The target was a TfoX/Sxy family protein from Actinomycetes.

Target sequence: MAYDEVLADRVREQLEPEGVAAKKMFGGITFMLQGNALANVYEEGLMVRVGPDGMDDALARPGARPFVFRGKEQKGWVVLAEEILDDDVLEDWLTWAMEVTAELPPK

Starting nanobody, numbered sequentially along the chain: QVQLVESGGGSVQAGGSLRLSCAASGYSVSDATMAWFRQAPGKGDERVAVIYADDGEINYADSVKGRFTISQDNAKNTVYLQMNSLKPEDTALYYCASNPDKDTYFLFDNWGQGTQVTVSS

Predicted complex (target, then binder):
């Protein structure tokens, strides 16, 4: 499975100065803050952590959908299609994901 | 911390069998999603078998279904891949992967170094 390398590079450029590590995983590249995943770039999109409490607000934004894995909605994660992710929109989502993820205990 | 060490690879004739082992440390395999992946030369990674931590479901790649079996031995904290009826196309570096975090079990962030399996025709 391929992932969108252009999108991954865009995410890396925004997150690398913030001390976020990129780790290749099956089917994509995952971005980690202090050992906790905050975003994943895969085949045609971006998956971001917004936390269970952030789901309602996140899903109200244009183009956000719940992340579904094995037929199960994964609480705290949304997916975004690349076509809605201009640089400002991408920055806003990644900032949100970083803030939520920074509240988690480091690993 | 978390470590995964694979063993049991080797060379075998087509039709033969091998049993791979993945010894885990730093957590209990019964609490983690555990998987076997393989990478053949010139190909991307293929998820061969997985036991999901959230519900215990086991899935296999279509290419190995009916021939490979994933299992766990909790007392030894080890995951196995029994590979029967091996074919030359099963030749690959096999490695185990895990995620002990139940909240992100769909991401595999710990990988072993791998063990080579070579199947001759």

Every structure and effect described here was predicted, and none rests on a binding measurement.

The first variant changed valine 29 to isoleucine in CDR1, and threonine 104 to isoleucine and phenylalanine 106 to leucine in CDR3. Val29 had no lasting contact with the target, Thr104 rested on its Trp77, and Phe106 lay among its Met47, Phe67, Phe69, Gln74 and Trp77. The prediction came out about level, so the starting design remained the reference. Ile29 stayed uninvolved, while Ile104 met the target's Ala37 and Leu106 its Tyr42. The binder's Asp103 gained a backbone hydrogen bond to Trp77, and its Tyr105 reached Phe67. The loop seemed to have traded one set of contacts for a comparable one.

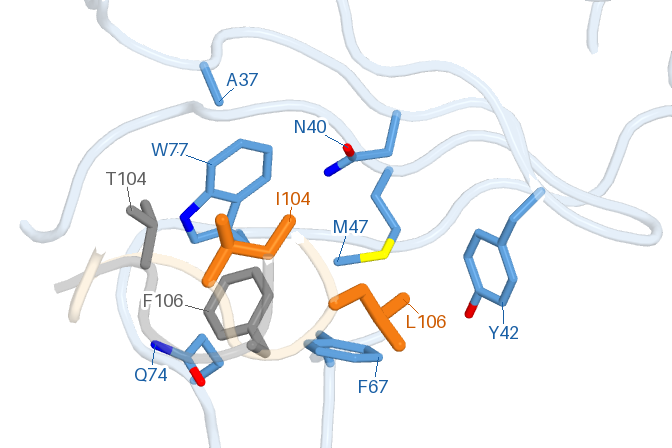
Phenylalanine 106 to leucine and threonine 104 to isoleucine, with old side chains in gray, new ones in orange, and target residues including Tyr42 and Trp77 in blue. The close-ups each come from a single predicted structure, whose polar contacts are dashed; the text goes by what most predictions agree on, which may be fewer bonds.

Next came aspartate 31 to serine in CDR1, with tyrosine 105 to tryptophan and aspartate 109 to tyrosine in CDR3. Asp31 had no steady partner. Tyr105 touched the target's Phe69 and hydrogen-bonded to Gln74, while Asp109 lay against Met25 and bonded to Lys23 through its backbone. This variant came out ahead in the prediction and became the reference, with all three edits kept. Ser31 remained out of contact, Trp105 lay on the target's Phe69 and Arg70, and Tyr109 covered Lys23, Thr30 and Met32. The binder's Ala97 and Trp111 also picked up Phe26, and its Leu107 picked up Met25. Larger aromatic faces plausibly buried more nonpolar surface, though no edit could be credited individually.

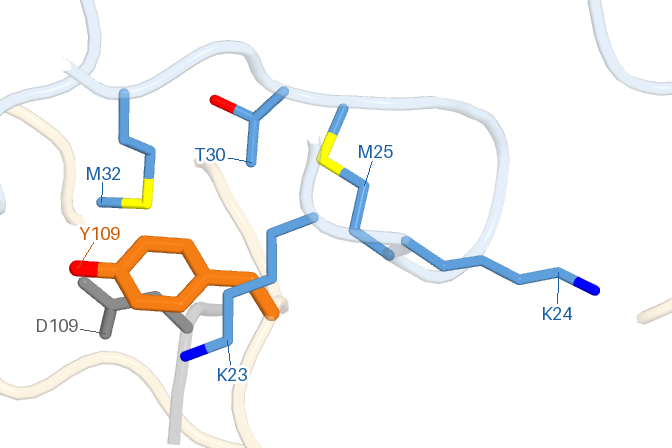
Aspartate 109 to tyrosine beside the target's Lys23, Met25, Thr30 and Met32.

In CDR2, asparagine 59 to arginine replaced a residue that only grazed the target's Arg70. The predicted effect was neutral, and the edit was dropped. Arg59 put its positive charge near that of Arg70, so any benefit from its longer reach may have been offset by repulsion.

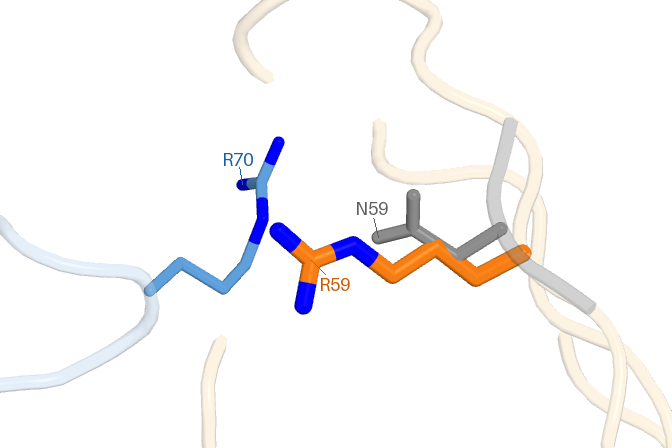
Asparagine 59 to arginine near the target's Arg70.

Tyrosine 52 to arginine, in CDR2, was then paired with threonine 104 to glutamine. Tyr52 had leaned on the target's Phe69 and Arg70, and Thr104 on Trp77. The pair was expected to hurt. No reliable binding geometry emerged, leaving no new contacts to read. A positive charge near the target's Arg70 or a longer polar side chain against Trp77 could have been responsible.

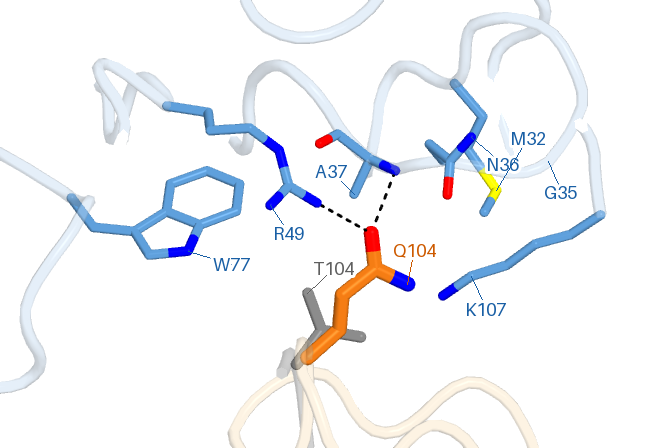
Threonine 104 to glutamine, with the target's Ala37, Arg49 and Trp77.

Another variant combined aspartate 55 to serine, phenylalanine 106 to leucine and tyrosine 109 to arginine. In the reference, Asp55 of CDR2 formed a salt bridge with the target's Arg70, Phe106 touched Phe67, Phe69, Gln74 and Trp77, and Tyr109 covered Lys23, Thr30 and Met32. It fell behind in the prediction. Ser55 offered Arg70 only a hydrogen bond, Leu106 sat against the target's Tyr42, Phe67 and Phe69, and Arg109 touched Met25 but brought a like charge close to Lys23. The binder's Ala97 also lost Phe26. Poorer charge matching was a likely cost, apparently unrepaid by new contacts from the binder's Trp105 and Leu107.

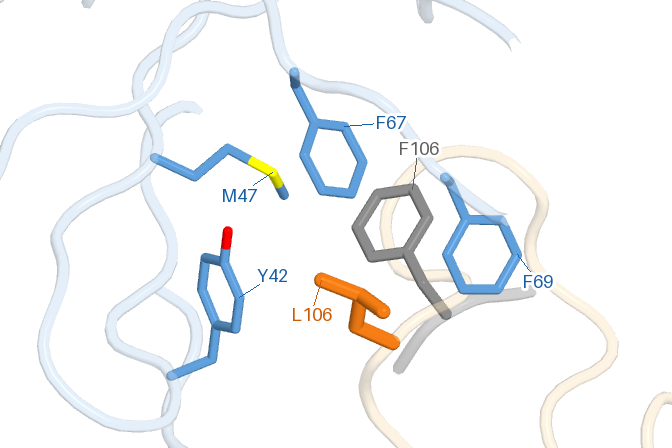
Phenylalanine 106 to leucine near the target's Tyr42, Phe67 and Phe69, with the old binder laid onto the new pose.

Leucine 107 to phenylalanine enlarged a CDR3 side chain that lay against the target's Met25 and Asn40. This edit was expected to hurt. The ring kept both neighbors and also reached Met47 and Trp77, so the contacts did not explain the result. A rigid ring may simply have fitted the space less comfortably than leucine.

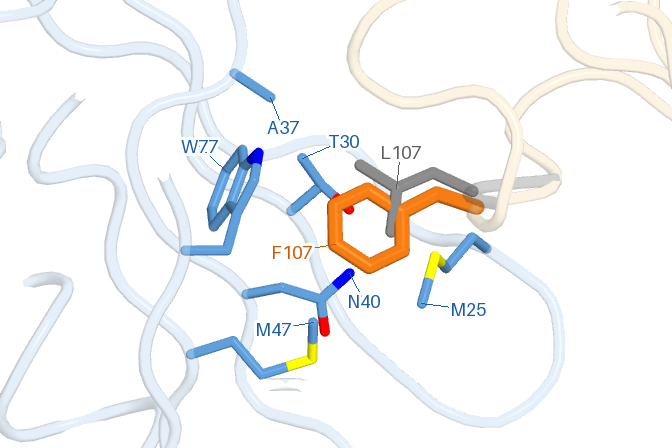
Leucine 107 to phenylalanine among the target's Met25, Asn40, Met47 and Trp77.

Proline 100 to arginine and tyrosine 109 to aspartate were made together in CDR3. Pro100 had no persistent target contact, whereas Tyr109 spanned the target's Lys23, Thr30 and Met32. The prediction put this variant behind and could not place it with confidence. Losing the ring probably removed useful packing, and losing the proline may have loosened the loop.

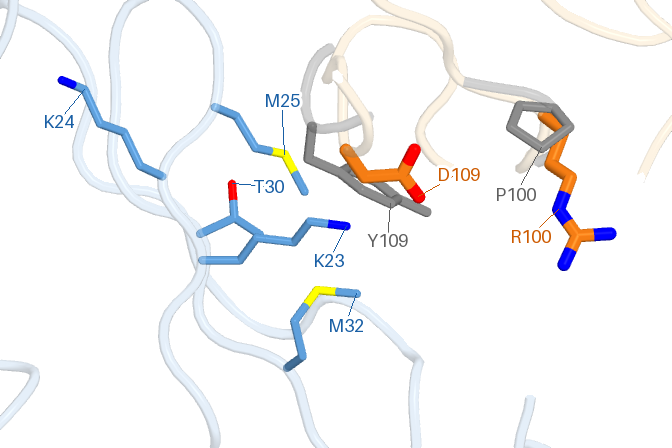
Tyrosine 109 to aspartate and proline 100 to arginine, with the target's Lys23, Thr30 and Met32.

Phenylalanine 106 to leucine was then tried alone, removing the ring that touched the target's Phe67, Phe69, Gln74 and Trp77. It came out essentially even in the prediction and was not kept. Leu106 held on to Phe67 and Phe69 and exchanged the others for Tyr42. A nonpolar side chain thus seemed sufficient in this pose, which suggested that the earlier setback involving this edit owed more to the binder's Ser55 or Arg109.

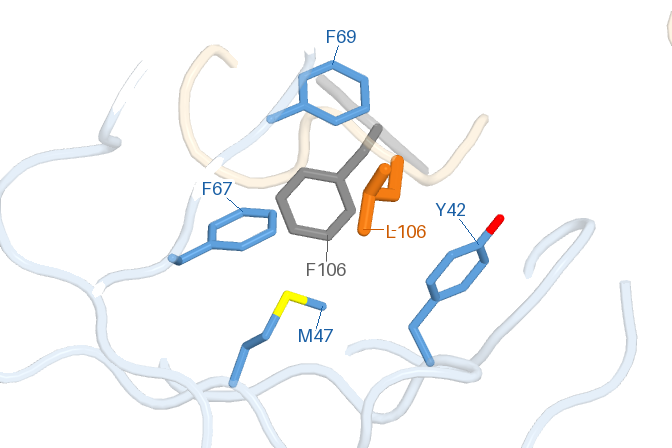
Phenylalanine 106 to leucine with the target's Tyr42, Met47, Phe67 and Phe69, the old binder overlaid on the new pose.

The next variant carried aspartate 101 to serine, leucine 107 to glutamine and tyrosine 109 to phenylalanine, all in CDR3. Asp101 had a salt bridge to the target's Lys107, the binder's Leu107 touched Met25 and Asn40, and Tyr109 lay over Lys23, Thr30 and Met32. Together the edits came out behind in the prediction. Ser101 found no steady partner, Gln107 stayed on Met25 and hydrogen-bonded to Thr30 and Asn40, and Phe109 touched Lys23, Met25 and Thr30. The binder's Ala97 lost Phe26, and its Phe106 lost Trp77. The new hydrogen bonds apparently did not make up for the missing salt bridge and packing.

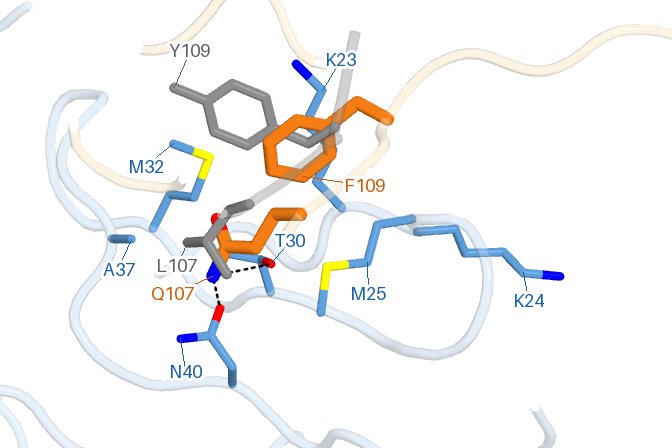
Leucine 107 to glutamine and tyrosine 109 to phenylalanine by the target's Lys23, Met25, Thr30 and Asn40.

Back in CDR2, tyrosine 52 to glutamine was combined with asparagine 59 to arginine. Tyr52 rested on the target's Phe69 and Arg70, and Asn59 just brushed Arg70. The combination was expected to help, and it became the reference.

The binder had shifted on the target. Gln52 now touched the target's Lys72, and Arg59 lay along Phe69, Arg70 and Lys72, hydrogen-bonding to the Arg70 backbone despite the nearby positive charge of Lys72. The binder's Arg47 and Val50 gained Phe69, and its Tyr60 backbone bonded to Arg70, while its Asp54, Asp55 and Glu57 gave up their salt bridges to Arg70. Since Arg59 alone had made no difference, removing the bulky tyrosine may have allowed a pose in which the arginine became useful. Gln52 was never tested by itself.

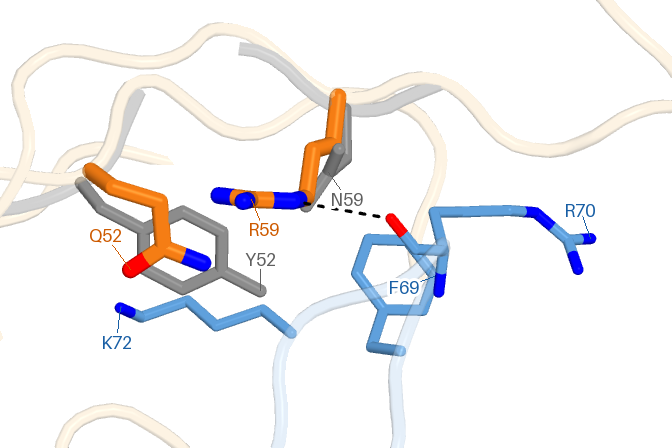
Asparagine 59 to arginine and tyrosine 52 to glutamine at the target's Phe69, Arg70 and Lys72, with the old binder superposed on the new pose.

On this reference, phenylalanine 106 to isoleucine went in with leucine 107 to tyrosine. Phe106 now sat among the target's Asn40, Met47, Phe67, Gln74 and Trp77, and Leu107 still touched Met25 and Asn40. The variant came out far behind in the prediction, with no dependable docking. A ring at 107 had been unfavorable before, and the branching of isoleucine close to the backbone may have suited 106 poorly, but the two effects could not be separated.

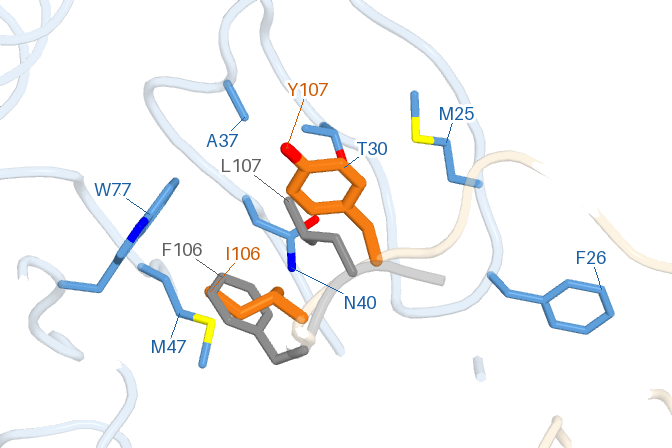
Phenylalanine 106 to isoleucine and leucine 107 to tyrosine near the target's Met25, Asn40, Met47 and Trp77.

Tyrosine 109 to aspartate, now on its own, removed a ring lying on the target's Lys23 and Met25. It was expected to hurt badly, and the complex was no longer confidently modelled. Aspartate might in principle have paired with the lysine, but this patch appeared to prefer a broad face against the methionine and the nonpolar stem of the lysine.

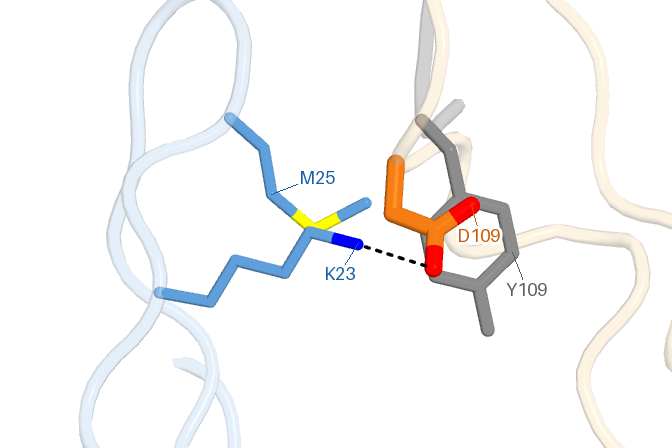
Tyrosine 109 to aspartate next to the target's Lys23 and Met25.

Aspartate 55 to tryptophan, arginine 59 to tyrosine and leucine 107 to serine followed as a group. Asp55 had a salt bridge to the target's Lys72, Arg59 lay along Phe69, Arg70 and Lys72, and Leu107 touched Met25 and Asn40. The prediction left this variant far behind, without a trustworthy pose. It had given up a charge pair, the arginine's hydrogen bond and a nonpolar contact at once, and any of these might have mattered.

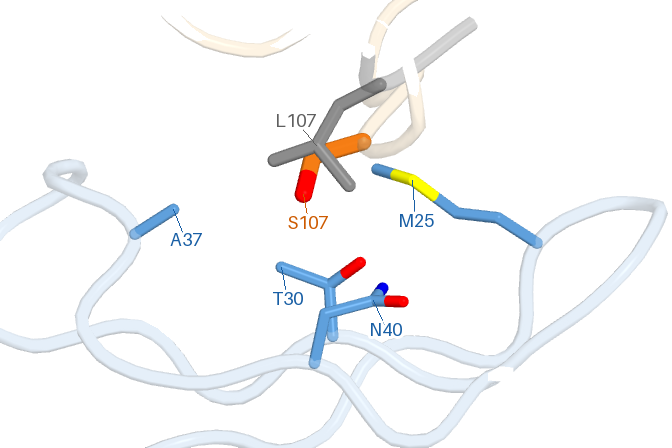
Leucine 107 to serine, with the target's Met25, Thr30, Ala37 and Asn40.

Arginine 59 to phenylalanine altered only the residue that ran along the target's Phe69, Arg70 and Lys72 and bonded to the Arg70 backbone. A large loss was predicted. Phe59 still touched Phe69 and Arg70 but could not make that hydrogen bond. The binder's Val50 lost Phe69, its Tyr60 lost the bond to Arg70, and its Trp105 lost one to the Glu73 backbone. The arginine therefore seemed to hold the shifted pose together in a way that packing alone could not.

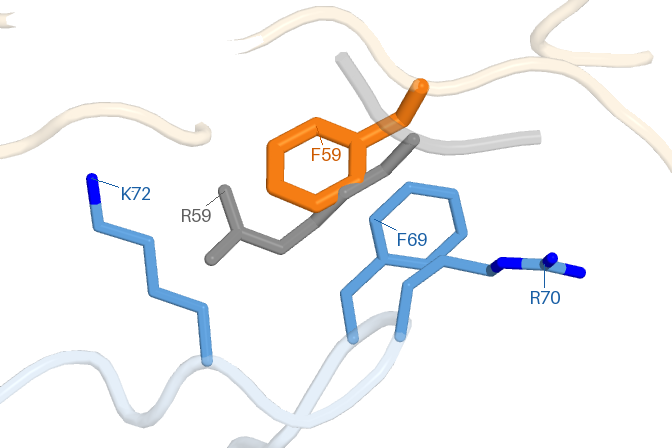
Arginine 59 to phenylalanine against the target's Phe69, Arg70 and Lys72.

Tryptophan 105 to aspartate was tried alongside tyrosine 109 to glutamine. In this reference Trp105 nestled among the target's Phe67, Phe69, Lys72, Glu73 and Gln74, hydrogen-bonding to Gln74 and the Glu73 backbone, while Tyr109 lay on Lys23 and Met25. These edits were expected to hurt severely, and no convincing placement was found. Smaller polar side chains presumably could not cover the surface that the rings had buried.

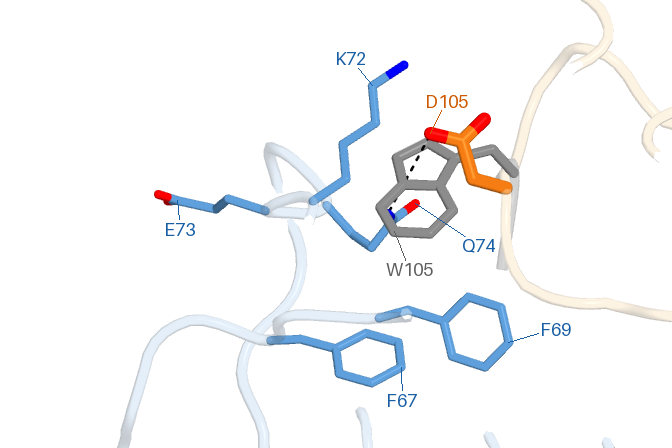
Tryptophan 105 to aspartate amid the target's Phe67, Phe69, Glu73 and Gln74.

Tryptophan 105 to tyrosine restored the starting residue at that same site between the target's Phe67, Phe69 and residues 72 to 74. It came out far behind in the prediction, and its position on the target was uncertain. Although tyrosine had been accommodated in the starting design, the shifted pose appeared to need the larger indole, probably for both its area and its hydrogen-bonding NH.

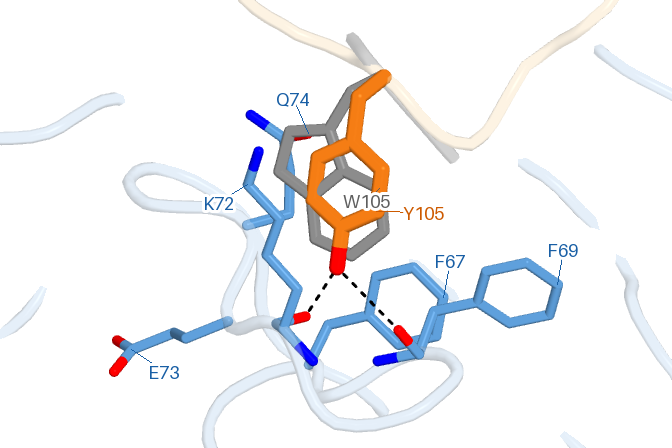
Tryptophan 105 to tyrosine with the target's Phe67, Phe69, Lys72, Glu73 and Gln74.

Threonine 104 to valine swapped a hydroxyl for a methyl group on the side chain resting against the target's Trp77. The edit came out ahead in the prediction and was kept. Val104 stayed on Trp77, and the binder's Trp111 gained a contact with Lys24. A side chain of nearly the same shape, but wholly nonpolar, probably suited the indole surface better.

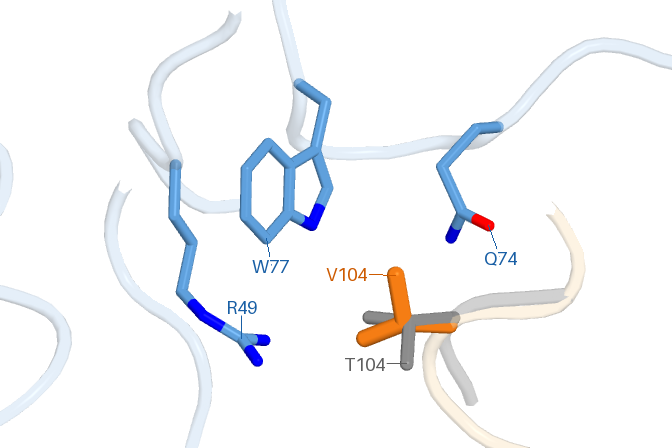
Threonine 104 to valine beside the target's Arg49, Gln74 and Trp77.

That variant was the best of the run, carrying Ser31, Gln52, Arg59, Val104, Trp105 and Tyr109. It stood far ahead of the starting design in the prediction, although its modelled interface was only moderately confident.

Final sequence: QVQLVESGGGSVQAGGSLRLSCAASGYSVSSATMAWFRQAPGKGDERVAVIQADDGEIRYADSVKGRFTISQDNAKNTVYLQMNSLKPEDTALYYCASNPDKDVWFLFYNWGQGTQVTVSS

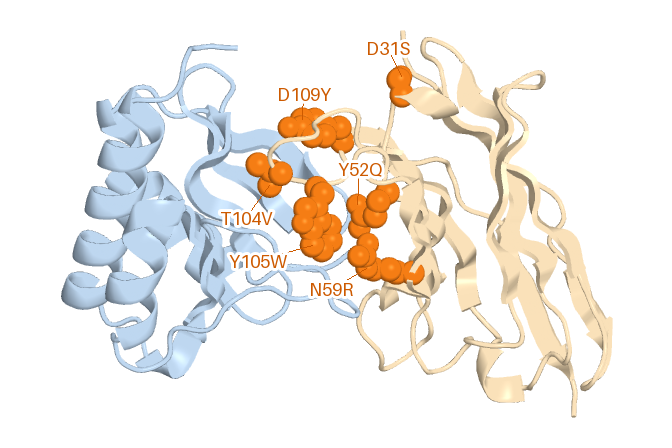
The whole final complex, with the target in pale blue, the binder in pale orange, and side chains that differ from the start as orange spheres.

The predictions favored a binder that covered the target's exposed aromatic and methionine side chains, chiefly with CDR3. That meant tryptophan at 105 against Phe67, Phe69 and residues 72 to 74, a compact nonpolar valine at 104 on Trp77, and tyrosine at 109 on Met25. Phenylalanine at 106 filled the space by Met47, Phe67 and Trp77, with leucine tolerated in the earlier pose, and leucine was preferred at 107 by Asn40. The framework's Phe37, Tyr95 and Trp111 surrounded the target's Phe26.

On the polar side, the predictions favored arginine at 59 bonding to the target's Arg70 backbone, accompanied by glutamine at 52. The final model also paired the binder's Asp54 and Asp55 with Lys72, Asp62 with Arg70, Asp103 with Arg49 and Asp101 with Lys107, though none of these pairs was tested in isolation. The edits to avoid, by these predictions, were a smaller ring at 105, aspartate at 109, and aromatic rings at 59 or 107, even where a ring reached more of the target.